Target, a SnoaL-like domain-containing protein from Lujinxingia: MSMSAKDFLRAYNDAFIEPDVDFLVSHTSEDIRWEMVGETVIEGRAAFQEALSQMEGSTTLEMNVDTLYVTDGRGTVSGTMRTLSALGEEYHFAFCDLYEFEGDSELRVTKLTAYVITLTET

Starting nanobody (numbered sequentially along the chain, like the target): QVQLQESGGGLEQPGGSLRLSCATSGVGFIINALGWYRQAPGKQRELVATFIEGGKIDYADFVEGRFTISRDNAKNTVYLQMNGLRPEDTAVYYCHAKMSYARVRLTFDYWGQGTQVTVSS

Backbone model:
Amino acid sequence: MSMSAKDFLRAYNDAFIEPDVDFLVSHTSEDIRWEMVGETVIEGRAAFQEALSQMEGSTTLEMNVDTLYVTDGRGTVSGTMRTLSALGEEYHFAFCDLYEFEGDSELRVTKLTAYVITLTET
Amino acid sequence: QVQLQESGGGLEQPGGSLRLSCATSGVGFIINALGWYRQAPGKQRELVATFIEGGKIDYADFVEGRFTISRDNAKNTVYLQMNGLRPEDTAVYYCHAKMSYARVRLTFDYWGQGTQVTVSS
Repeated sequence: MSMSAKDFLRAYNDAFIEPDVDFLVSHTSEDIRWEMVGETVIEGRAAFQEALSQMEGSTTLEMNVDTLYVTDGRGTVSGTMRTLSALGEEYHFAFCDLYEFEGDSELRVTKLTAYVITLTET
Repeated sequence: QVQLQESGGGLEQPGGSLRLSCATSGVGFIINALGWYRQAPGKQRELVATFIEGGKIDYADFVEGRFTISRDNAKNTVYLQMNGLRPEDTAVYYCHAKMSYARVRLTFDYWGQGTQVTVSS
């Protein structure tokens, strides 16, 4: 049975955390645009895959999804997360990711726009 | 955007001391490594000292106990105390940070503009 668009977006979001690089690359279009707002833009599946091969150093301690919303090939995932750096320091973030995706039976992300804000210690 | 700003370089006599500082700034990033490299004219950039995984410190062999790296997390600043300076320590010293974009653990290397250290012969 095909995954719903909402279930797809949830699985895609989880794949960044695990991480599951094979899932991410196989569900990303050749012309993907990945913008980390205020910092950098990664374009194309090859560059996307190369960037993911360099994921290292930090560990996700907690991720809370506050909003997961999908309509008409677009989606939003927002929430908070806590991360442990390679140096052993804890960080707390709020995030909001905007997705565009395409397809019917096999969905692929075509655009990912990510906003991240550092939160103060709680 | 991430910024690294070095200071504290200058001219010194052999056997003298300098303290380099590097202030880091940026939103949405996690510091996974932070330290110092140097580059003399016509040479490759080489490690001097850096904090690495587990908070351990990696010093280059040529440091020979003369330099000490430290950091002040409250000020997001890393320091290099340089004692027993030698003419061969003359170089541009660069602050380096390996940072993860928090949301997705994607890593990037960032470099400062460099600060000149000159040790007279």

Every structure and every effect on binding described here was computed, not measured.

## Design 1

The nanobody received I52T + Y101V + L106D. In CDR2, I52 had only grazed target L87. In CDR3, Y101 had rested against target M36 and V116, and L106 against target W34, M36 and A51.

Predicted binding was far weaker, so the starting nanobody remained the parent sequence. No reliable pose emerged. Placing a charged aspartate against a hydrophobic patch was a plausible cause, though the other changes could have contributed.

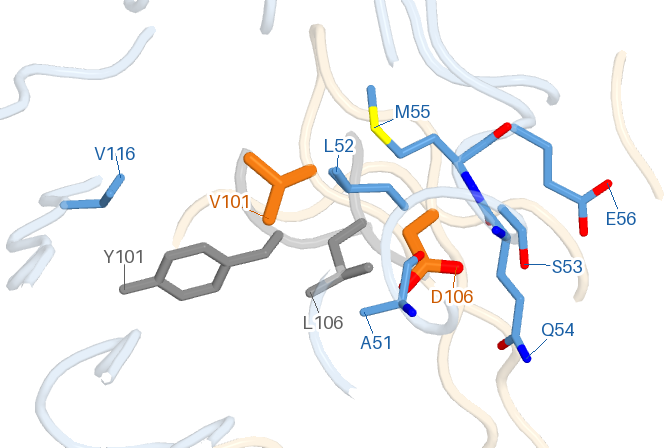
L106D and Y101V, overlaid on the parent's pose near target A51, L52 and V116, with old side chains gray, new ones orange and target residues blue. Here and below, any dashes link polar atoms that lie close in one sampled model; some don't hold up in repeat predictions, and the text doesn't count them.

## Design 2

V27P + F29G + L106R altered CDR1 and CDR3. V27 had contacted target I117, F29 target E39, and L106 the target's W34, M36 and A51.

The combination was predicted to be harmful and was dropped. P27 lay against target E39, and G29 made almost no contact. R106 reached target A51 and Q54 but left W34 and M36, suggesting that a charged side chain suited this patch poorly.

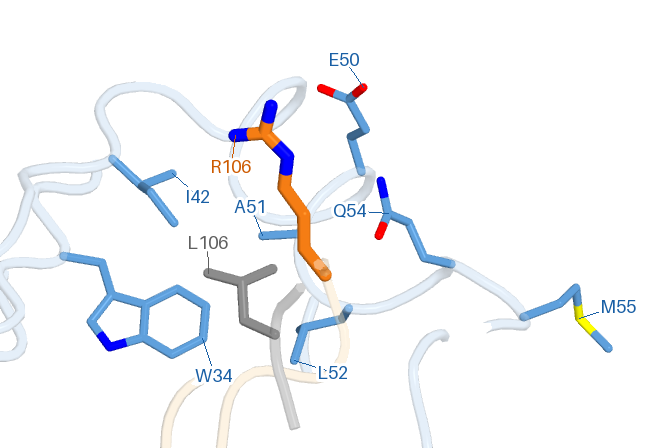
L106R with target W34, A51 and Q54.

## Design 3

V104T was made alone, at a CDR3 position that touched target F16 and W34.

Predicted binding was stronger, and this became the parent sequence. Threonine, branched like valine but bearing a hydroxyl, kept both aromatic neighbors, while binder R103 gained contact with target M81. The loop may have settled better, but no new hydrogen bond explained the gain.

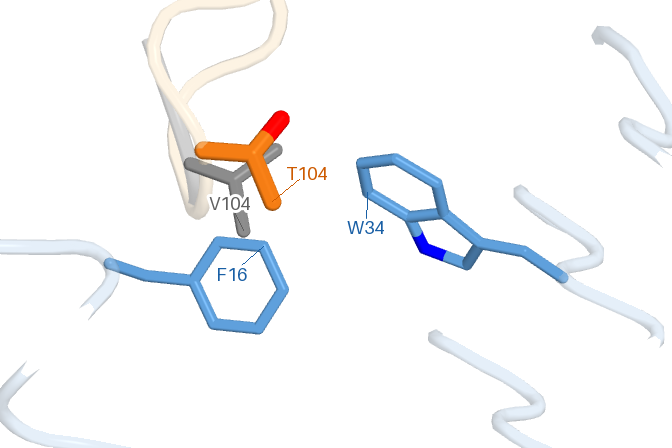
V104T beside target F16 and W34.

## Design 4

Y101H + L106I + D109N all fell in CDR3. Y101 had touched target M36, A114 and V116 and hydrogen-bonded to the A114 backbone. L106 had met target W34, M36, A51 and L52, while D109 had no consistent partner.

Together they were predicted to be helpful and were carried forward. H101 retained target M36 and V116, I106 retained W34, M36 and A51, and N109 stayed free. Binder R105 gained a hydrogen bond to the target F16 backbone, but other contacts disappeared, leaving the source of the benefit unclear.

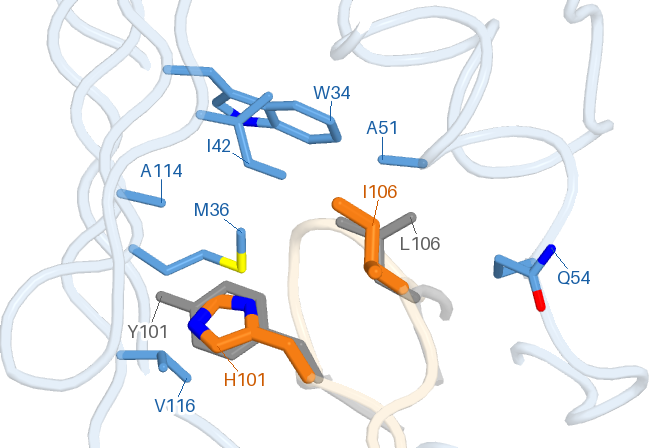
L106I and Y101H with target W34, M36, A51 and V116.

## Design 5

In F29I + G55E + I106T, the residues replaced were F29, against target E39; G55, at the fringe of target A86 and L87; and I106, against target W34, M36 and A51.

Predicted binding weakened, and the parent sequence stood. I29 still met target E39 and E55 remained peripheral, but T106 kept only target A51. Threonine was probably too small and polar to cover the patch, although lost CDR1 contacts with target I117 and T118 may also have mattered.

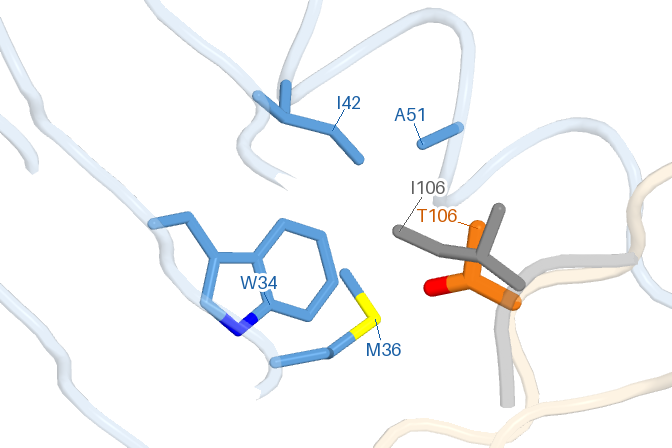
I106T with target W34, M36 and A51.

## Design 6

Next came R103Y + I106L + Y110S. R103 had formed a salt bridge with target D97 and a hydrogen bond with N13, and had touched F95 and V116. I106 had occupied the target's W34 patch, and Y110 had hydrogen-bonded to target E39.

The set was predicted to be very harmful and was discarded. Y103 hydrogen-bonded to target N13 and D97 but, being neutral, could not form the salt bridge. S110 lost target E39. Since leucine had served at 106 before and still filled the patch, those losses were the likelier causes.

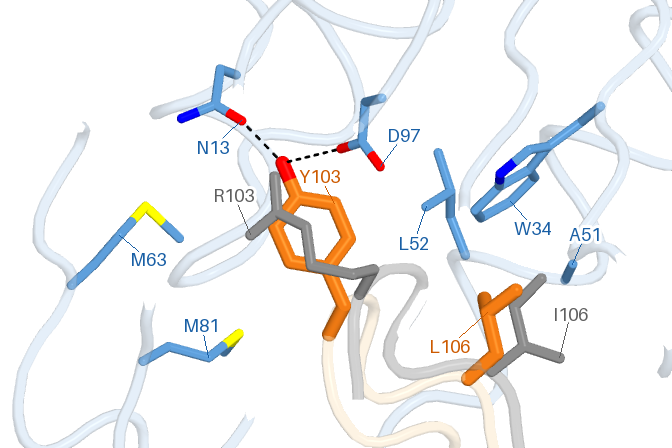
R103Y and I106L with target N13, D97, W34 and A51.

## Design 7

G55Y + R105Y + I106M changed CDR2 and CDR3. G55 had skirted target A86 and L87. R105 had hydrogen-bonded to the backbone of target F16, I17 and S58 and touched M55, and I106 had contacted target W34, M36 and A51.

Predicted binding was weaker, so none was kept. Y55 met target G88, and Y105 lay against target F16 and M55. M106 reached target I42 but lost W34, and binder T107 lost its hydrogen bonds to target Q54. The longer methionine may have displaced this stretch of loop.

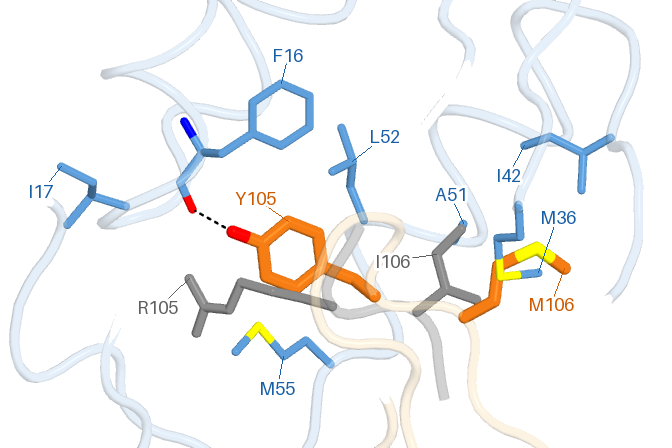
R105Y and I106M with target F16, M55, M36 and I42.

## Design 8

S100A + R105Y + T107N lay within CDR3. S100 had scarcely reached target E56, R105 had bonded to the backbone of target F16, I17 and S58, and T107 to that of target Q54.

Predicted binding strengthened, giving a new parent sequence. A100 made little contact. Y105 now lay against target I17, S58, M81 and T83 and hydrogen-bonded to T60. N107 kept the bonds to target Q54 and added one to the E56 backbone. Either could have helped, and the contrast with design 7 suggested that the tyrosine's fit depended on its neighbors.

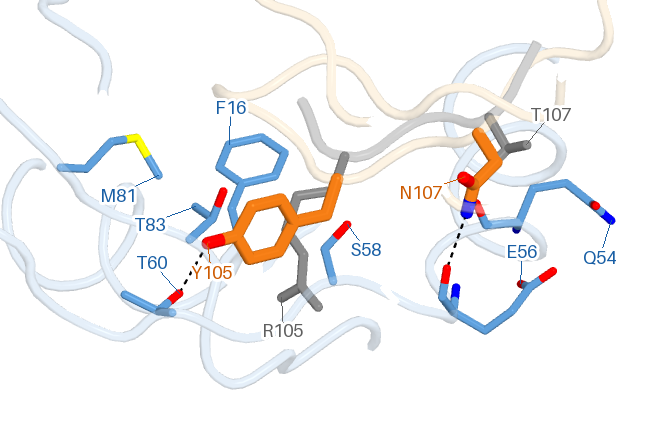
R105Y and T107N with target T60, M81, T83, Q54 and E56.

## Design 9

The changes were E53M + Y105N + Y110R. E53 had touched target A86, Y105 had spanned target I17, S58, T60, M81 and T83, and Y110 had only brushed target E39.

They were predicted to be harmful and were set aside. M53 kept target A86, and R110 formed a salt bridge with target E39. N105 hydrogen-bonded to target E56 and S58 but lost the ring's other partners. The new polar contacts apparently did not make up for that lost surface.

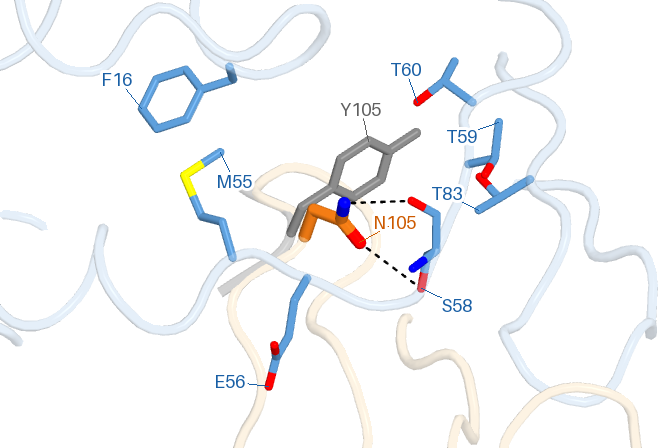
Y105N with target E56, S58, T60 and T83.

## Design 10

I31R + A33P + N107Y involved CDR1 and CDR3. The backbone of I31 had hydrogen-bonded to target S85 and Y91, A33 had grazed target L87, and N107 had bonded to the backbone of target Q54 and E56.

Predicted binding fell sharply, and the parent sequence was retained. The complex could not be modelled with confidence. Proline may have distorted CDR1, or the larger side chains may have crowded the interface.

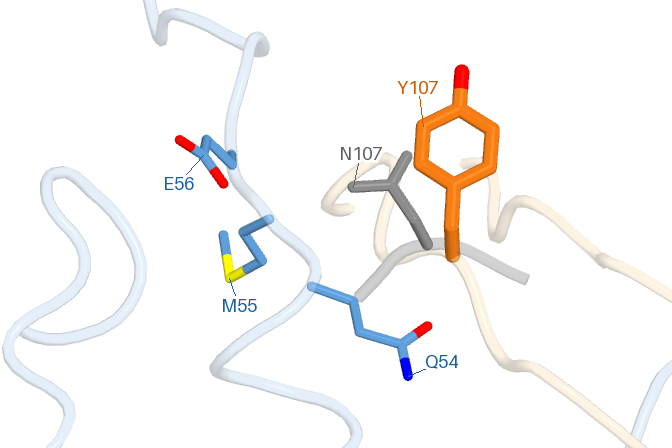
N107Y with target Q54, M55 and E56.

## Design 11

The single change F29V replaced a CDR1 ring that had leaned on target E39.

It was predicted to be harmless, but brought no gain and was not adopted. V29 left target E39 and only skimmed Y91 and F93. The phenylalanine's contact therefore seemed dispensable.

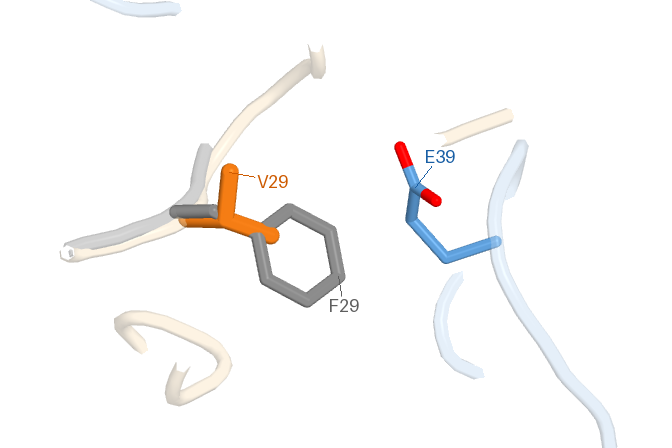
F29V near target E39.

## Design 12

F29I + N32L + G55A followed. F29 had touched target E39, and G55 had been marginal to target A86. N32 had contacted target G57 and A86, hydrogen-bonding to S58 and the A86 backbone.

Predicted binding was much weaker, and the design was dropped. I29 and A55 made only faint contacts. L32 kept just target G57, and binder I31 lost its bond to target S85. Given the tolerance at 29, the likeliest cause was losing the asparagine amide, whose hydrogen bonds leucine cannot supply.

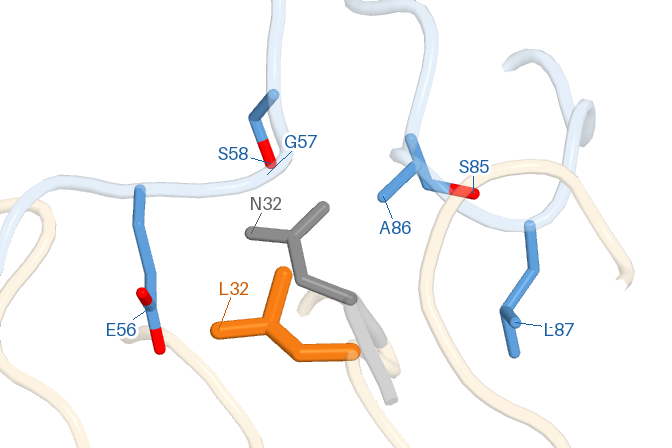
N32L with target G57, S58 and A86.

## Design 13

F29L + K98N + R103I replaced F29, beside target E39, and two basic CDR3 residues. K98 had formed a salt bridge with target E56. R103 had paired with target D97, hydrogen-bonded to N13 and touched M81, F95, A114 and V116.

The changes were predicted to be harmful and were not kept. L29 moved to target M36, N98 had no lasting partner, and I103 retained only target F95. Losing the salt bridges and arginine's long reach probably accounted for the decline, though their shares could not be separated.

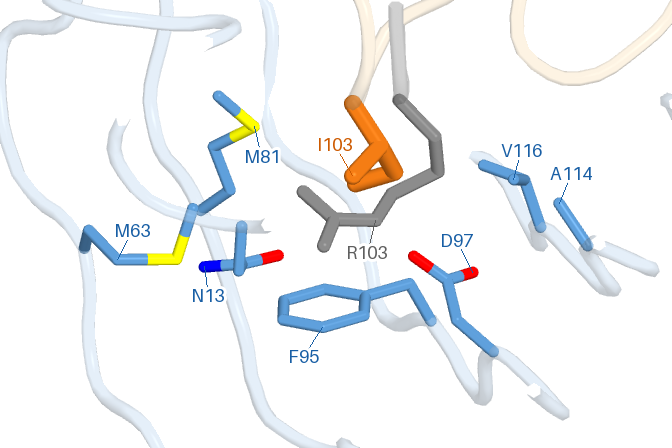
R103I with target N13, F95 and D97.

## Design 14

T104V + Y105N + N107T altered the middle of CDR3. T104 had touched target F16 and W34, Y105 the target surface from I17 to T60, M81 and T83, and N107 target Q54 and E56.

Predicted binding dropped steeply, leaving the parent sequence in place. V104 kept both aromatic partners, N105 held only target S58, and T107 lost the hydrogen bond to target E56. Undoing the favorable change of design 3 while removing the tyrosine ring likely compounded the cost.

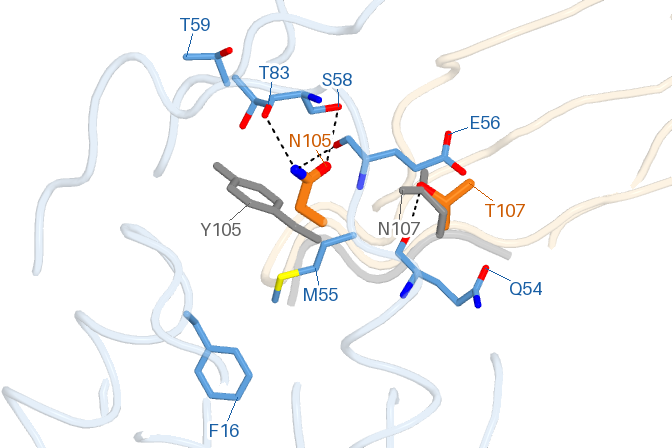
Y105N and N107T with target Q54, E56, S58 and T83.

## Design 15

In F29H + I31Y + F108L, F29 had met target E39, the I31 backbone had bonded to target S85 and Y91, and CDR3 residue F108 had rested on target M36 and T40.

This set was predicted to be strongly harmful and was discarded. H29 hydrogen-bonded to target E39, and Y31 kept its backbone bonds while touching target Y91. L108, however, lost target M36 and hardly reached T40. The smaller side chain may have left a gap, though the contacts did not clearly explain so large a decline.

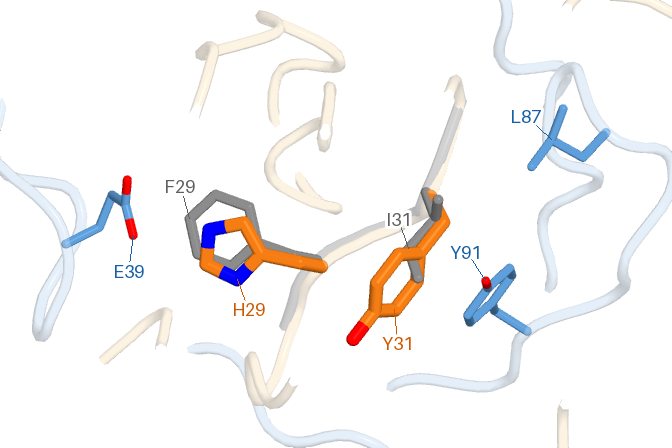
F29H and I31Y with target E39, L87 and Y91.

## Design 16

L34F + F51M + F108L changed a residue in each CDR. L34 had grazed target L87, F51 had sat against it, and F108 had covered target M36 and T40.

Predicted binding was weaker, and the parent sequence stayed. F34 and M51 both contacted target L87, while L108 kept target M36 but lost T40. Together with design 15, this suggested that 108 needed the broader aromatic ring, although F108L was never tested alone.

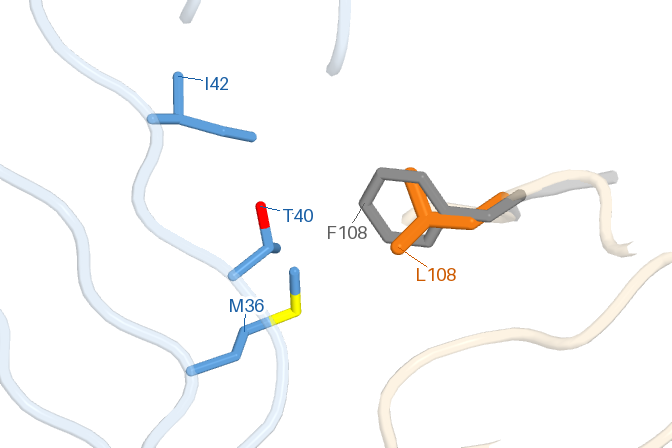
F108L with target M36, T40 and I42.

## Design 17

G54N added a side chain in CDR2, where glycine had made a backbone-to-backbone hydrogen bond with target A86.

Predicted binding was essentially unchanged, and the change was not retained. N54 made the same bond, probably because it required only main-chain atoms.

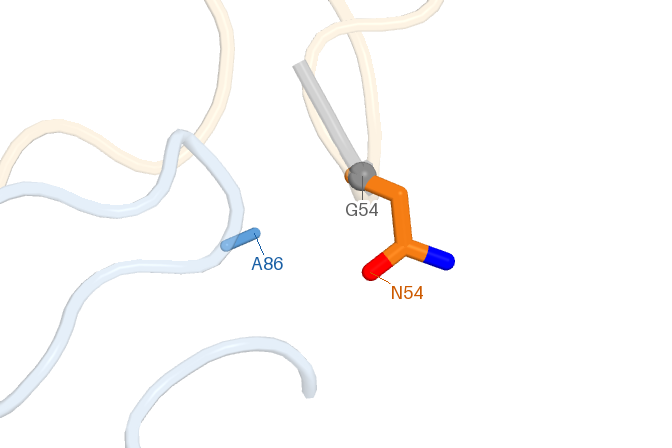
G54N beside target A86.

## The resulting nanobody

Design 8 was the best overall, with a confidently modelled interface and far stronger predicted binding than the start. It carried S100A + Y101H + V104T + R105Y + L106I + T107N + D109N, all in CDR3.

Final sequence: QVQLQESGGGLEQPGGSLRLSCATSGVGFIINALGWYRQAPGKQRELVATFIEGGKIDYADFVEGRFTISRDNAKNTVYLQMNGLRPEDTAVYYCHAKMAHARTYINFNYWGQGTQVTVSS

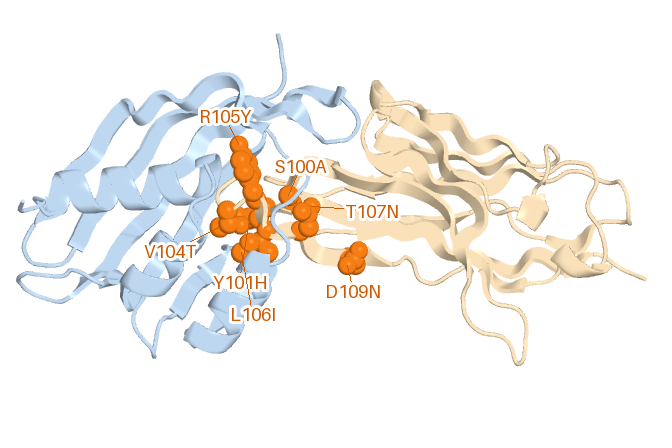
The final complex, with the target pale blue, the binder pale orange and side chains differing from the start as orange spheres.

Against this target, the predictions favored a CDR3 combining hydrophobic fit with well-placed polar groups. They favored a long, positive arginine at 103 for target D97 and N13, threonine at 104 beside target F16 and W34, and isoleucine or leucine at 106 against target W34 and A51. Tyrosine at 105, reaching target T60, M81 and T83, did best alongside asparagine at 107, which bonded to the backbone of target Q54 and E56. Phenylalanine was preferred at 108, over target M36 and T40. Only the preference at 104 was isolated by a single change.

Outside CDR3, the favored design kept I30 against target Y91 and F93, the N32 amide at target S58 and A86, and framework R71 and N73 at target E89, though of these only N32 was varied. Positions 29 and 54 each tolerated a substitution. The predictions argued against charged or small polar residues at 106, shrinking the rings at 105 or 108, a hydrophobic residue at 32, and giving up the positive charge at 103.